Designing a minibinder against a transcriptional regulator

The binder covers a surface of strands and loops on its target, a transcriptional regulator, where oily patches lie among charged side chains, many of them arginines. The structures and binding effects described here are predicted by computation, not measured in a laboratory.

Target: MKAALVIRRRVIFGDRDFAELVVWRVPEPVPPSAHRFKYRLVYIVDGVRVIGFDNERGKGDHRHDGGEETPYHFLGVDRLLDDFVAAVESWRRDHGKD

Starting binder: DLRNINLEEAREFIRQLREARENGELEEFLEAYGFDDPFDLMDFLFYIQDLFYSSGSLAYYLQFIDEYQELMEEIMEDIWQ

Here is the predicted structure of the unmutated complex.
Amino acid sequence: MKAALVIRRRVIFGDRDFAELVVWRVPEPVPPSAHRFKYRLVYIVDGVRVIGFDNERGKGDHRHDGGEETPYHFLGVDRLLDDFVAAVESWRRDHGKD
Amino acid sequence: DLRNINLEEAREFIRQLREARENGELEEFLEAYGFDDPFDLMDFLFYIQDLFYSSGSLAYYLQFIDEYQELMEEIMEDIWQ
Repeated sequence: MKAALVIRRRVIFGDRDFAELVVWRVPEPVPPSAHRFKYRLVYIVDGVRVIGFDNERGKGDHRHDGGEETPYHFLGVDRLLDDFVAAVESWRRDHGKD
Repeated sequence: DLRNINLEEAREFIRQLREARENGELEEFLEAYGFDDPFDLMDFLFYIQDLFYSSGSLAYYLQFIDEYQELMEEIMEDIWQ
């Protein structure tokens, strides 16, 4: 099976913040994840990643809240997108961006 | 320890990567850098992307990022042909 780019999207919120979303369907799982997606979703403010979701090889599915990294339970791409959007919206609300 | 490079070094890596691909030397180039696993390469290419957005304004990042992401996609497609 060939790898396929499923999502490549950038969302510009203002002149100091944006989100970038990349999801690939891959022919083999990214160890130690069991599913067949490779992804990186980030929300950047003033050059700093304040929210992130990724499955870097060797680390498994996890999320970043500022500098803090915690495990993430992957339940498919649609749920990943919903979880990322919710995290970004929550951060923006808490920091007066909405 | 490729993850200890500055922006100038990252730009030079990208230039060499693009040149190697254009010359049909991509596999040899990646082997010389020690990229045996395509996911490790993907993660390094994402790390380079991080250097771009941390180095300046959003306008600066947007100047280069579309061409870089296109190169990433072409590289990964070539590897997983």

The 81-residue binder makes contact mainly through helices 3 and 4. Each round makes replacements in the running best, initially the starting binder, and is compared with it. Only improvements carry forward.

Round 1. Tighter or looser binding after Q to E at position 69? Prediction: tighter. On helix 4, Q69 rests against target R8 and hydrogen-bonds to R10. Glutamate forms salt bridges with both arginines, which probably outweighs its closeness to the target's negative E20. This becomes the running best.

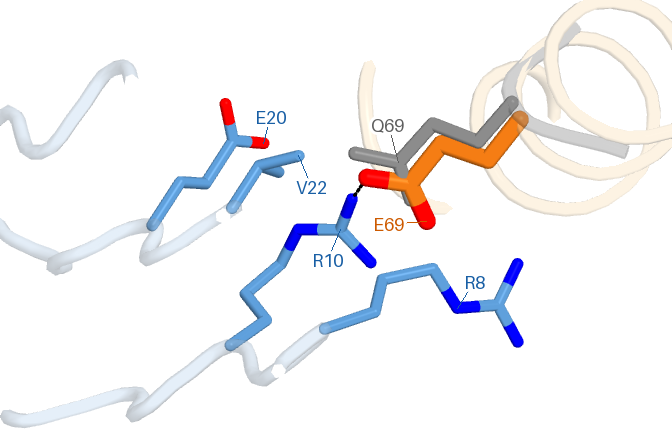
Q to E at position 69, old side chain gray and new orange, with target R8, R10 and E20 in blue. In every panel, a dashed line is a polar contact in that particular model; a bond that most other predictions lack is treated as absent in the text.

Round 2. Is binding preserved with I to T at position 65? Prediction: no, it is reduced. I65, on helix 4, lies against target R10, whereas threonine only grazes R10 and E20. Binder Q49 also loses its hydrogen bond to E20, so the new hydroxyl may unsettle nearby polar pairings.

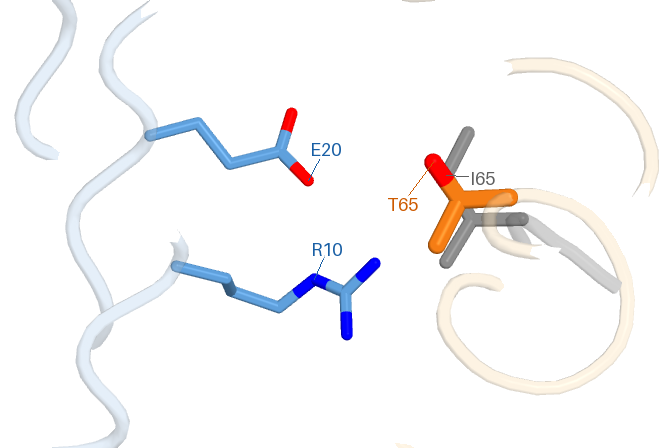
I to T at position 65, with target R10 and E20.

Round 3. With L to Q at position 58, does the binder hold on any differently? Prediction: not really. L58, on helix 4, sits against target D15 and F18. Glutamine keeps F18, meets R16 and hydrogen-bonds to the backbone of G14 and D17, apparently an even trade.

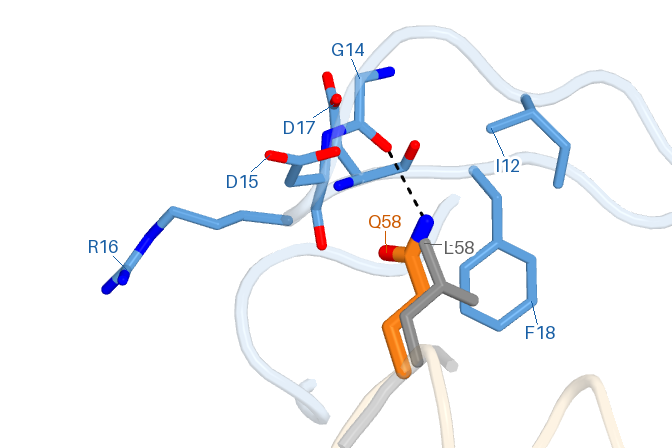
L to Q at position 58, with target G14 through F18.

Round 4. How does D to V at position 40 affect affinity? Prediction: no discernible effect. D40, on helix 3, forms a salt bridge with target R57, which valine hardly reaches. The bridge may be dispensable because binder D37 also pairs with R57.

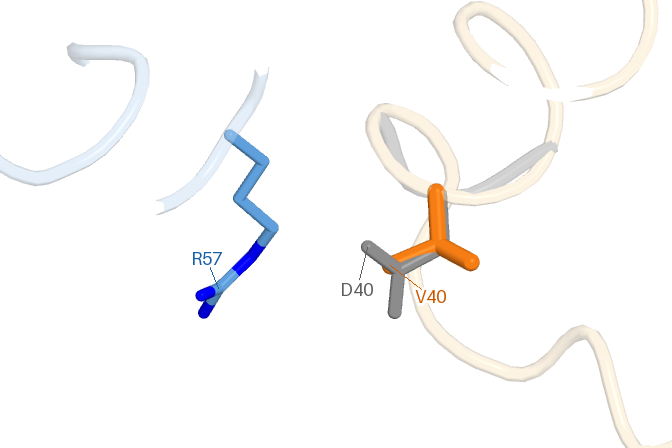
D to V at position 40, with target R57.

Round 5. Tighter or looser after E to R at position 73? Prediction: neither, really. This helix 4 position loses its salt bridge to target R8 but still leans on L5 and W24. That packing, which either long side chain can supply, seems to matter more than charge.

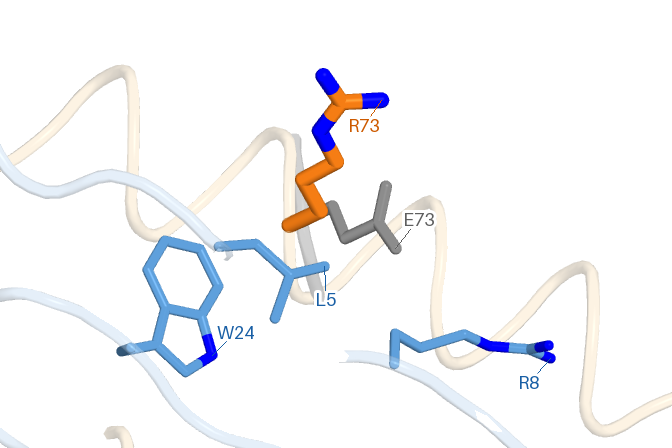
E to R at position 73, with target L5, R8 and W24.

Round 6. Does binding survive L to R at position 58? Prediction: it is greatly reduced. Arginine gives up leucine's packing on target D15 and F18, managing only a hydrogen bond to the G14 backbone. Leucine and glutamine both rest on F18, so losing that ring, or bringing positive charge near R16, may be the cost.

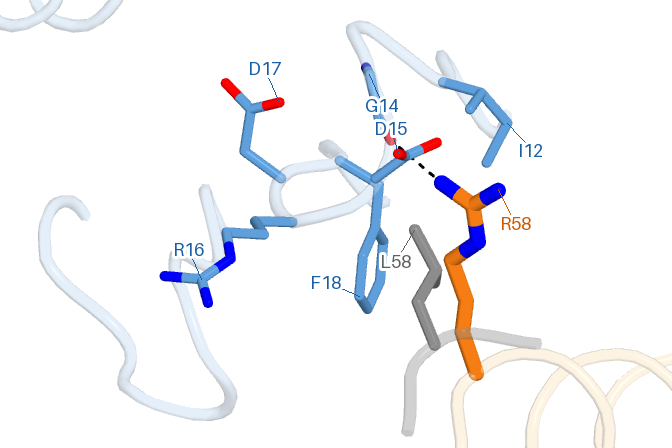
L to R at position 58, with target G14 through F18.

Round 7. Do D to N at position 40 and L to E at position 62 change the binder's hold? Prediction: yes, it weakens sharply. N40 loses the bridge to target R57, and on helix 4, E62 abandons leucine's contact with target I12. Since valine is tolerated at 40, suspicion falls on putting a charge beside oily I12, though that replacement is never tested alone.

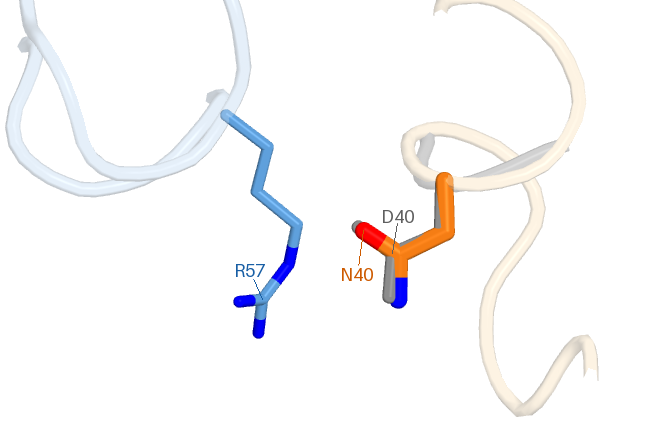
D to N at position 40, with target R57.

Round 8. What do G to I at position 56 and W to F at position 80 do to affinity? Prediction: affinity increases. Binder position 56, in a loop, has no lasting target contact either way. On helix 4, the smaller F80 ring meets target A3 and P27, just as tryptophan does. The contacts do not explain the gain, and neither replacement can be credited alone. Both join E69 in the running best.

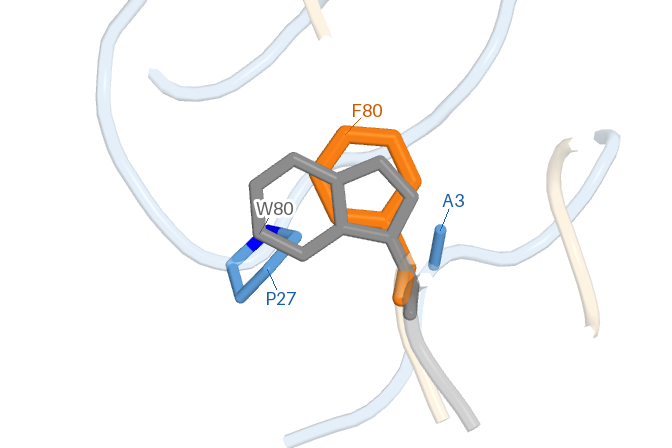
W to F at position 80, with target A3 and P27.

Round 9. Tighter or looser after L to Q at position 58 in this new background? Prediction: neither. Glutamine again exchanges packing on target D15 for R16 and backbone hydrogen bonds to G14 and D17, while staying on F18.

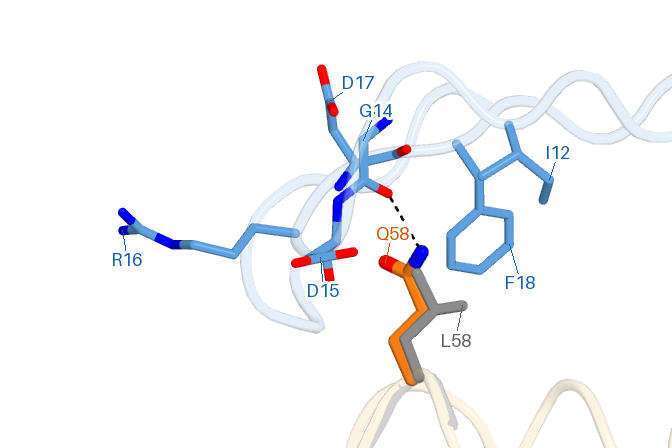
L to Q at position 58, with target G14 through F18.

Round 10. Is binding preserved with L to Q at position 58 and M to E at position 72? Prediction: yes, essentially. Q58 makes the same backbone bonds and rests on target D15, R16 and F18. Position 72, on helix 4, engages the target with neither side chain, which may be why the added charge goes unnoticed.

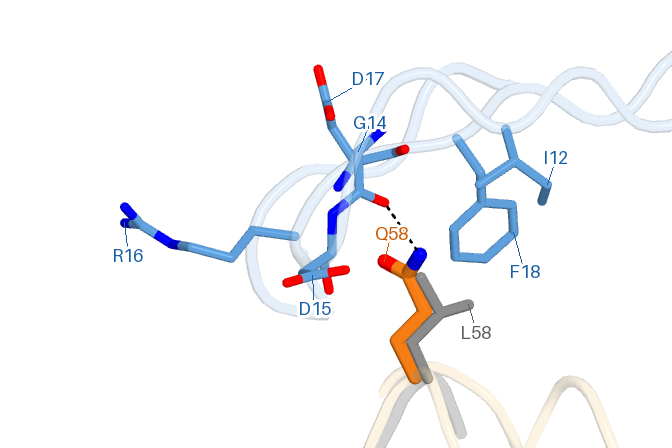
L to Q at position 58, with target G14 through F18.

Round 11. With F to L at position 29 and I to A at position 65, is the hold any different? Prediction: about the same. Position 29, on helix 2, stays off the target. A65 loses isoleucine's packing on target R10, while binder Y53 gains a hydrogen bond to E20. Compensation is possible, but lost bulk alone may not explain threonine's penalty at 65.

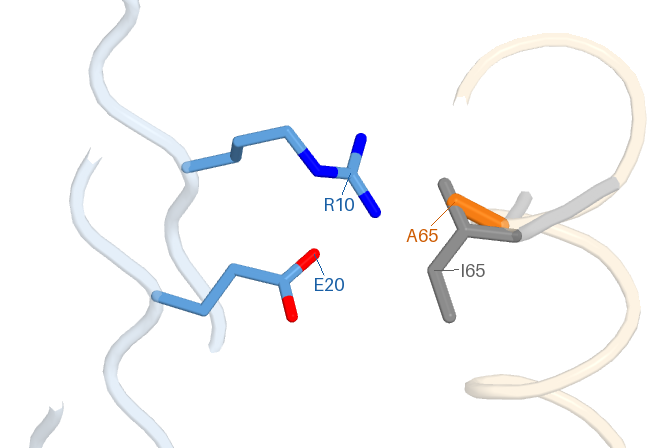
I to A at position 65, with target R10 and E20.

Round 12. How does Y to A at position 53 affect affinity? Prediction: not discernibly. Y53, on helix 3, covers target F18, I44 and G47, which alanine merely brushes. The contacts do not explain why losing the ring costs so little.

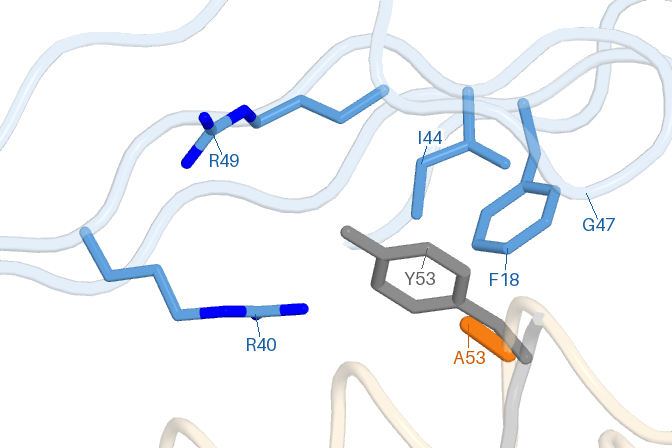
Y to A at position 53, with target F18, I44 and G47.

Round 13. Tighter or looser after S to A at position 54 and E to R at position 77? Prediction: neither. On helix 3, serine and alanine both just skim target G47. On helix 4, R77 reaches target W24 where glutamate has no settled contact, but the pair brings no net gain.

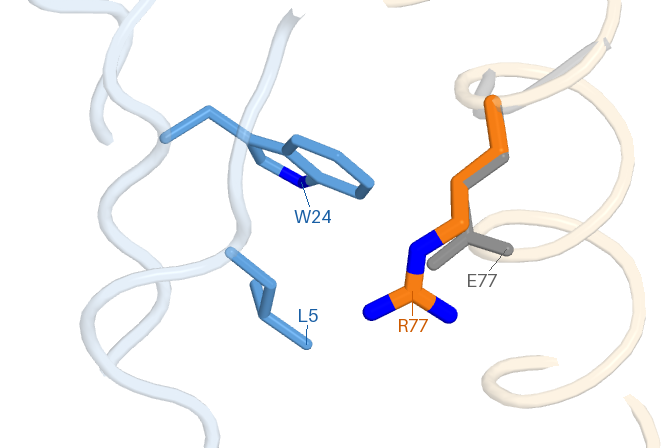
E to R at position 77, with target L5 and W24.

Round 14. Is binding preserved with D to H at position 37 and E to D at position 69? Prediction: essentially, yes. In a binder loop, H37 trades the salt bridge to target R57 for a hydrogen bond to E28. D69 keeps the bridge to R10 and the backbone hydrogen bond to R8 that E69 makes in this background, so a shorter acid appears sufficient.

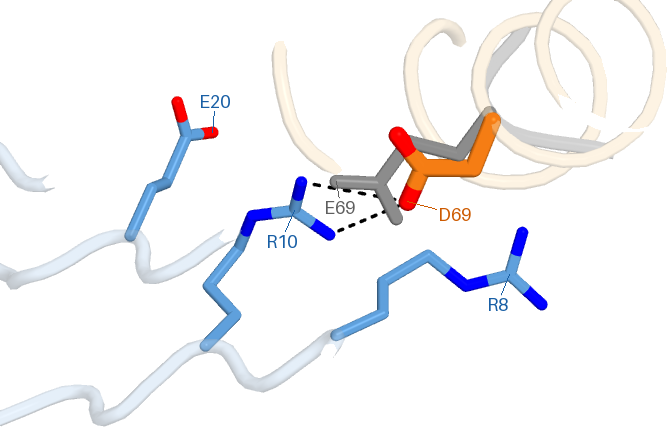
E to D at position 69, with target R8, R10 and E20.

Round 15. Does D to H at position 37 alone alter the hold? Prediction: not really. Histidine still lies against target R57, and its bond to E28 may offset the lost bridge. This suggests that the previous round conceals no large opposing effects.

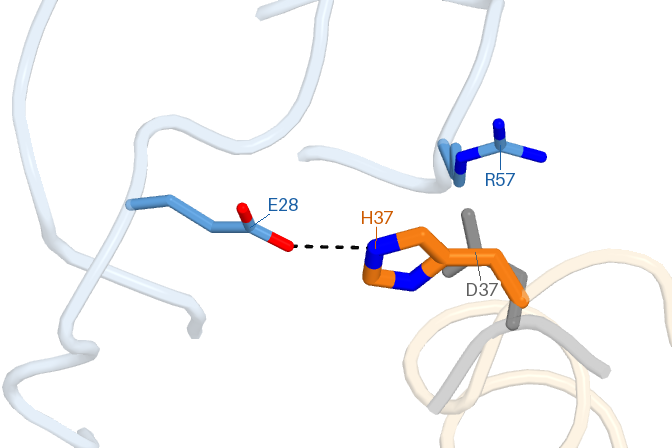
D to H at position 37, with target E28 and R57.

Round 16. What do F to Y at position 39 and D to M at position 66 do to affinity? Prediction: nothing discernible. On helix 3, Y39 keeps target V26, V30 and R57, exchanges P29 for E28 and K38, and hydrogen-bonds to the E28 backbone. On helix 4, M66 loses the salt bridge to R10. The effects could be small or could cancel.

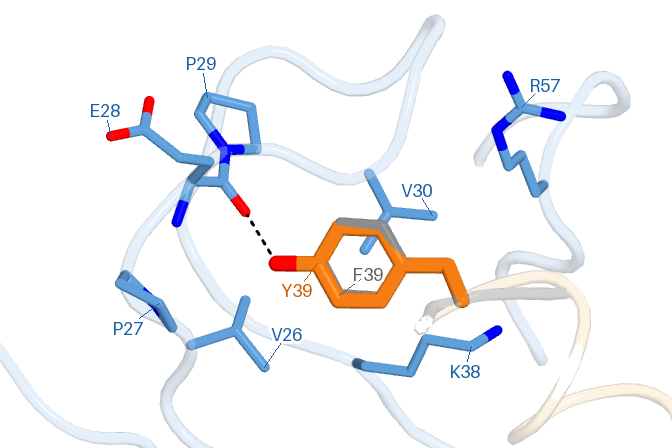
F to Y at position 39, with target V26 through V30, K38 and R57.

The best design comes from round 8 and is predicted to bind better than the start, through a confidently modelled interface. It carries Q to E at position 69, G to I at position 56 and W to F at position 80.

Final binder: DLRNINLEEAREFIRQLREARENGELEEFLEAYGFDDPFDLMDFLFYIQDLFYSSISLAYYLQFIDEYEELMEEIMEDIFQ

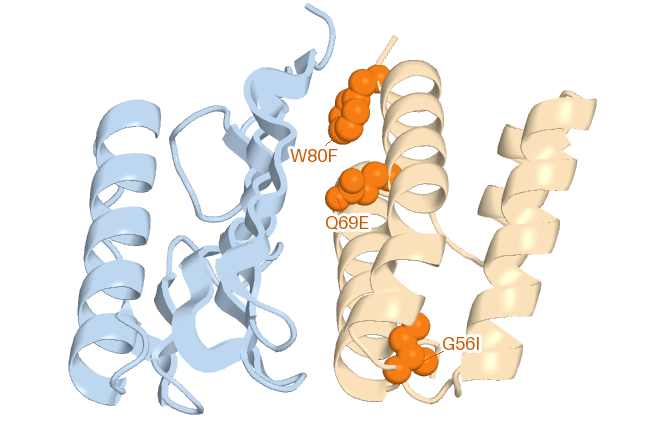
The final complex, target pale blue and binder pale orange, with side chains changed from the start as orange spheres.

The predictions favor an acid at binder position 69 facing target R8 and R10, leucine or glutamine at 58 against F18, and I56 together with F80. They support keeping leucine at 62 against I12 and an aromatic ring at 39 against V26 and V30. Other modelled contacts, never varied here, place oily M42 and M76 on target W24, F46 on V22, Y61 on F18, and acidic D43 and D50 against K38 and R40. The salt bridges from binder positions 37, 40 and 73 each look dispensable, as does the ring at 53. The predictions disfavor arginine at 58, threonine at 65, and N40 combined with E62, where the glutamate is the likelier cause.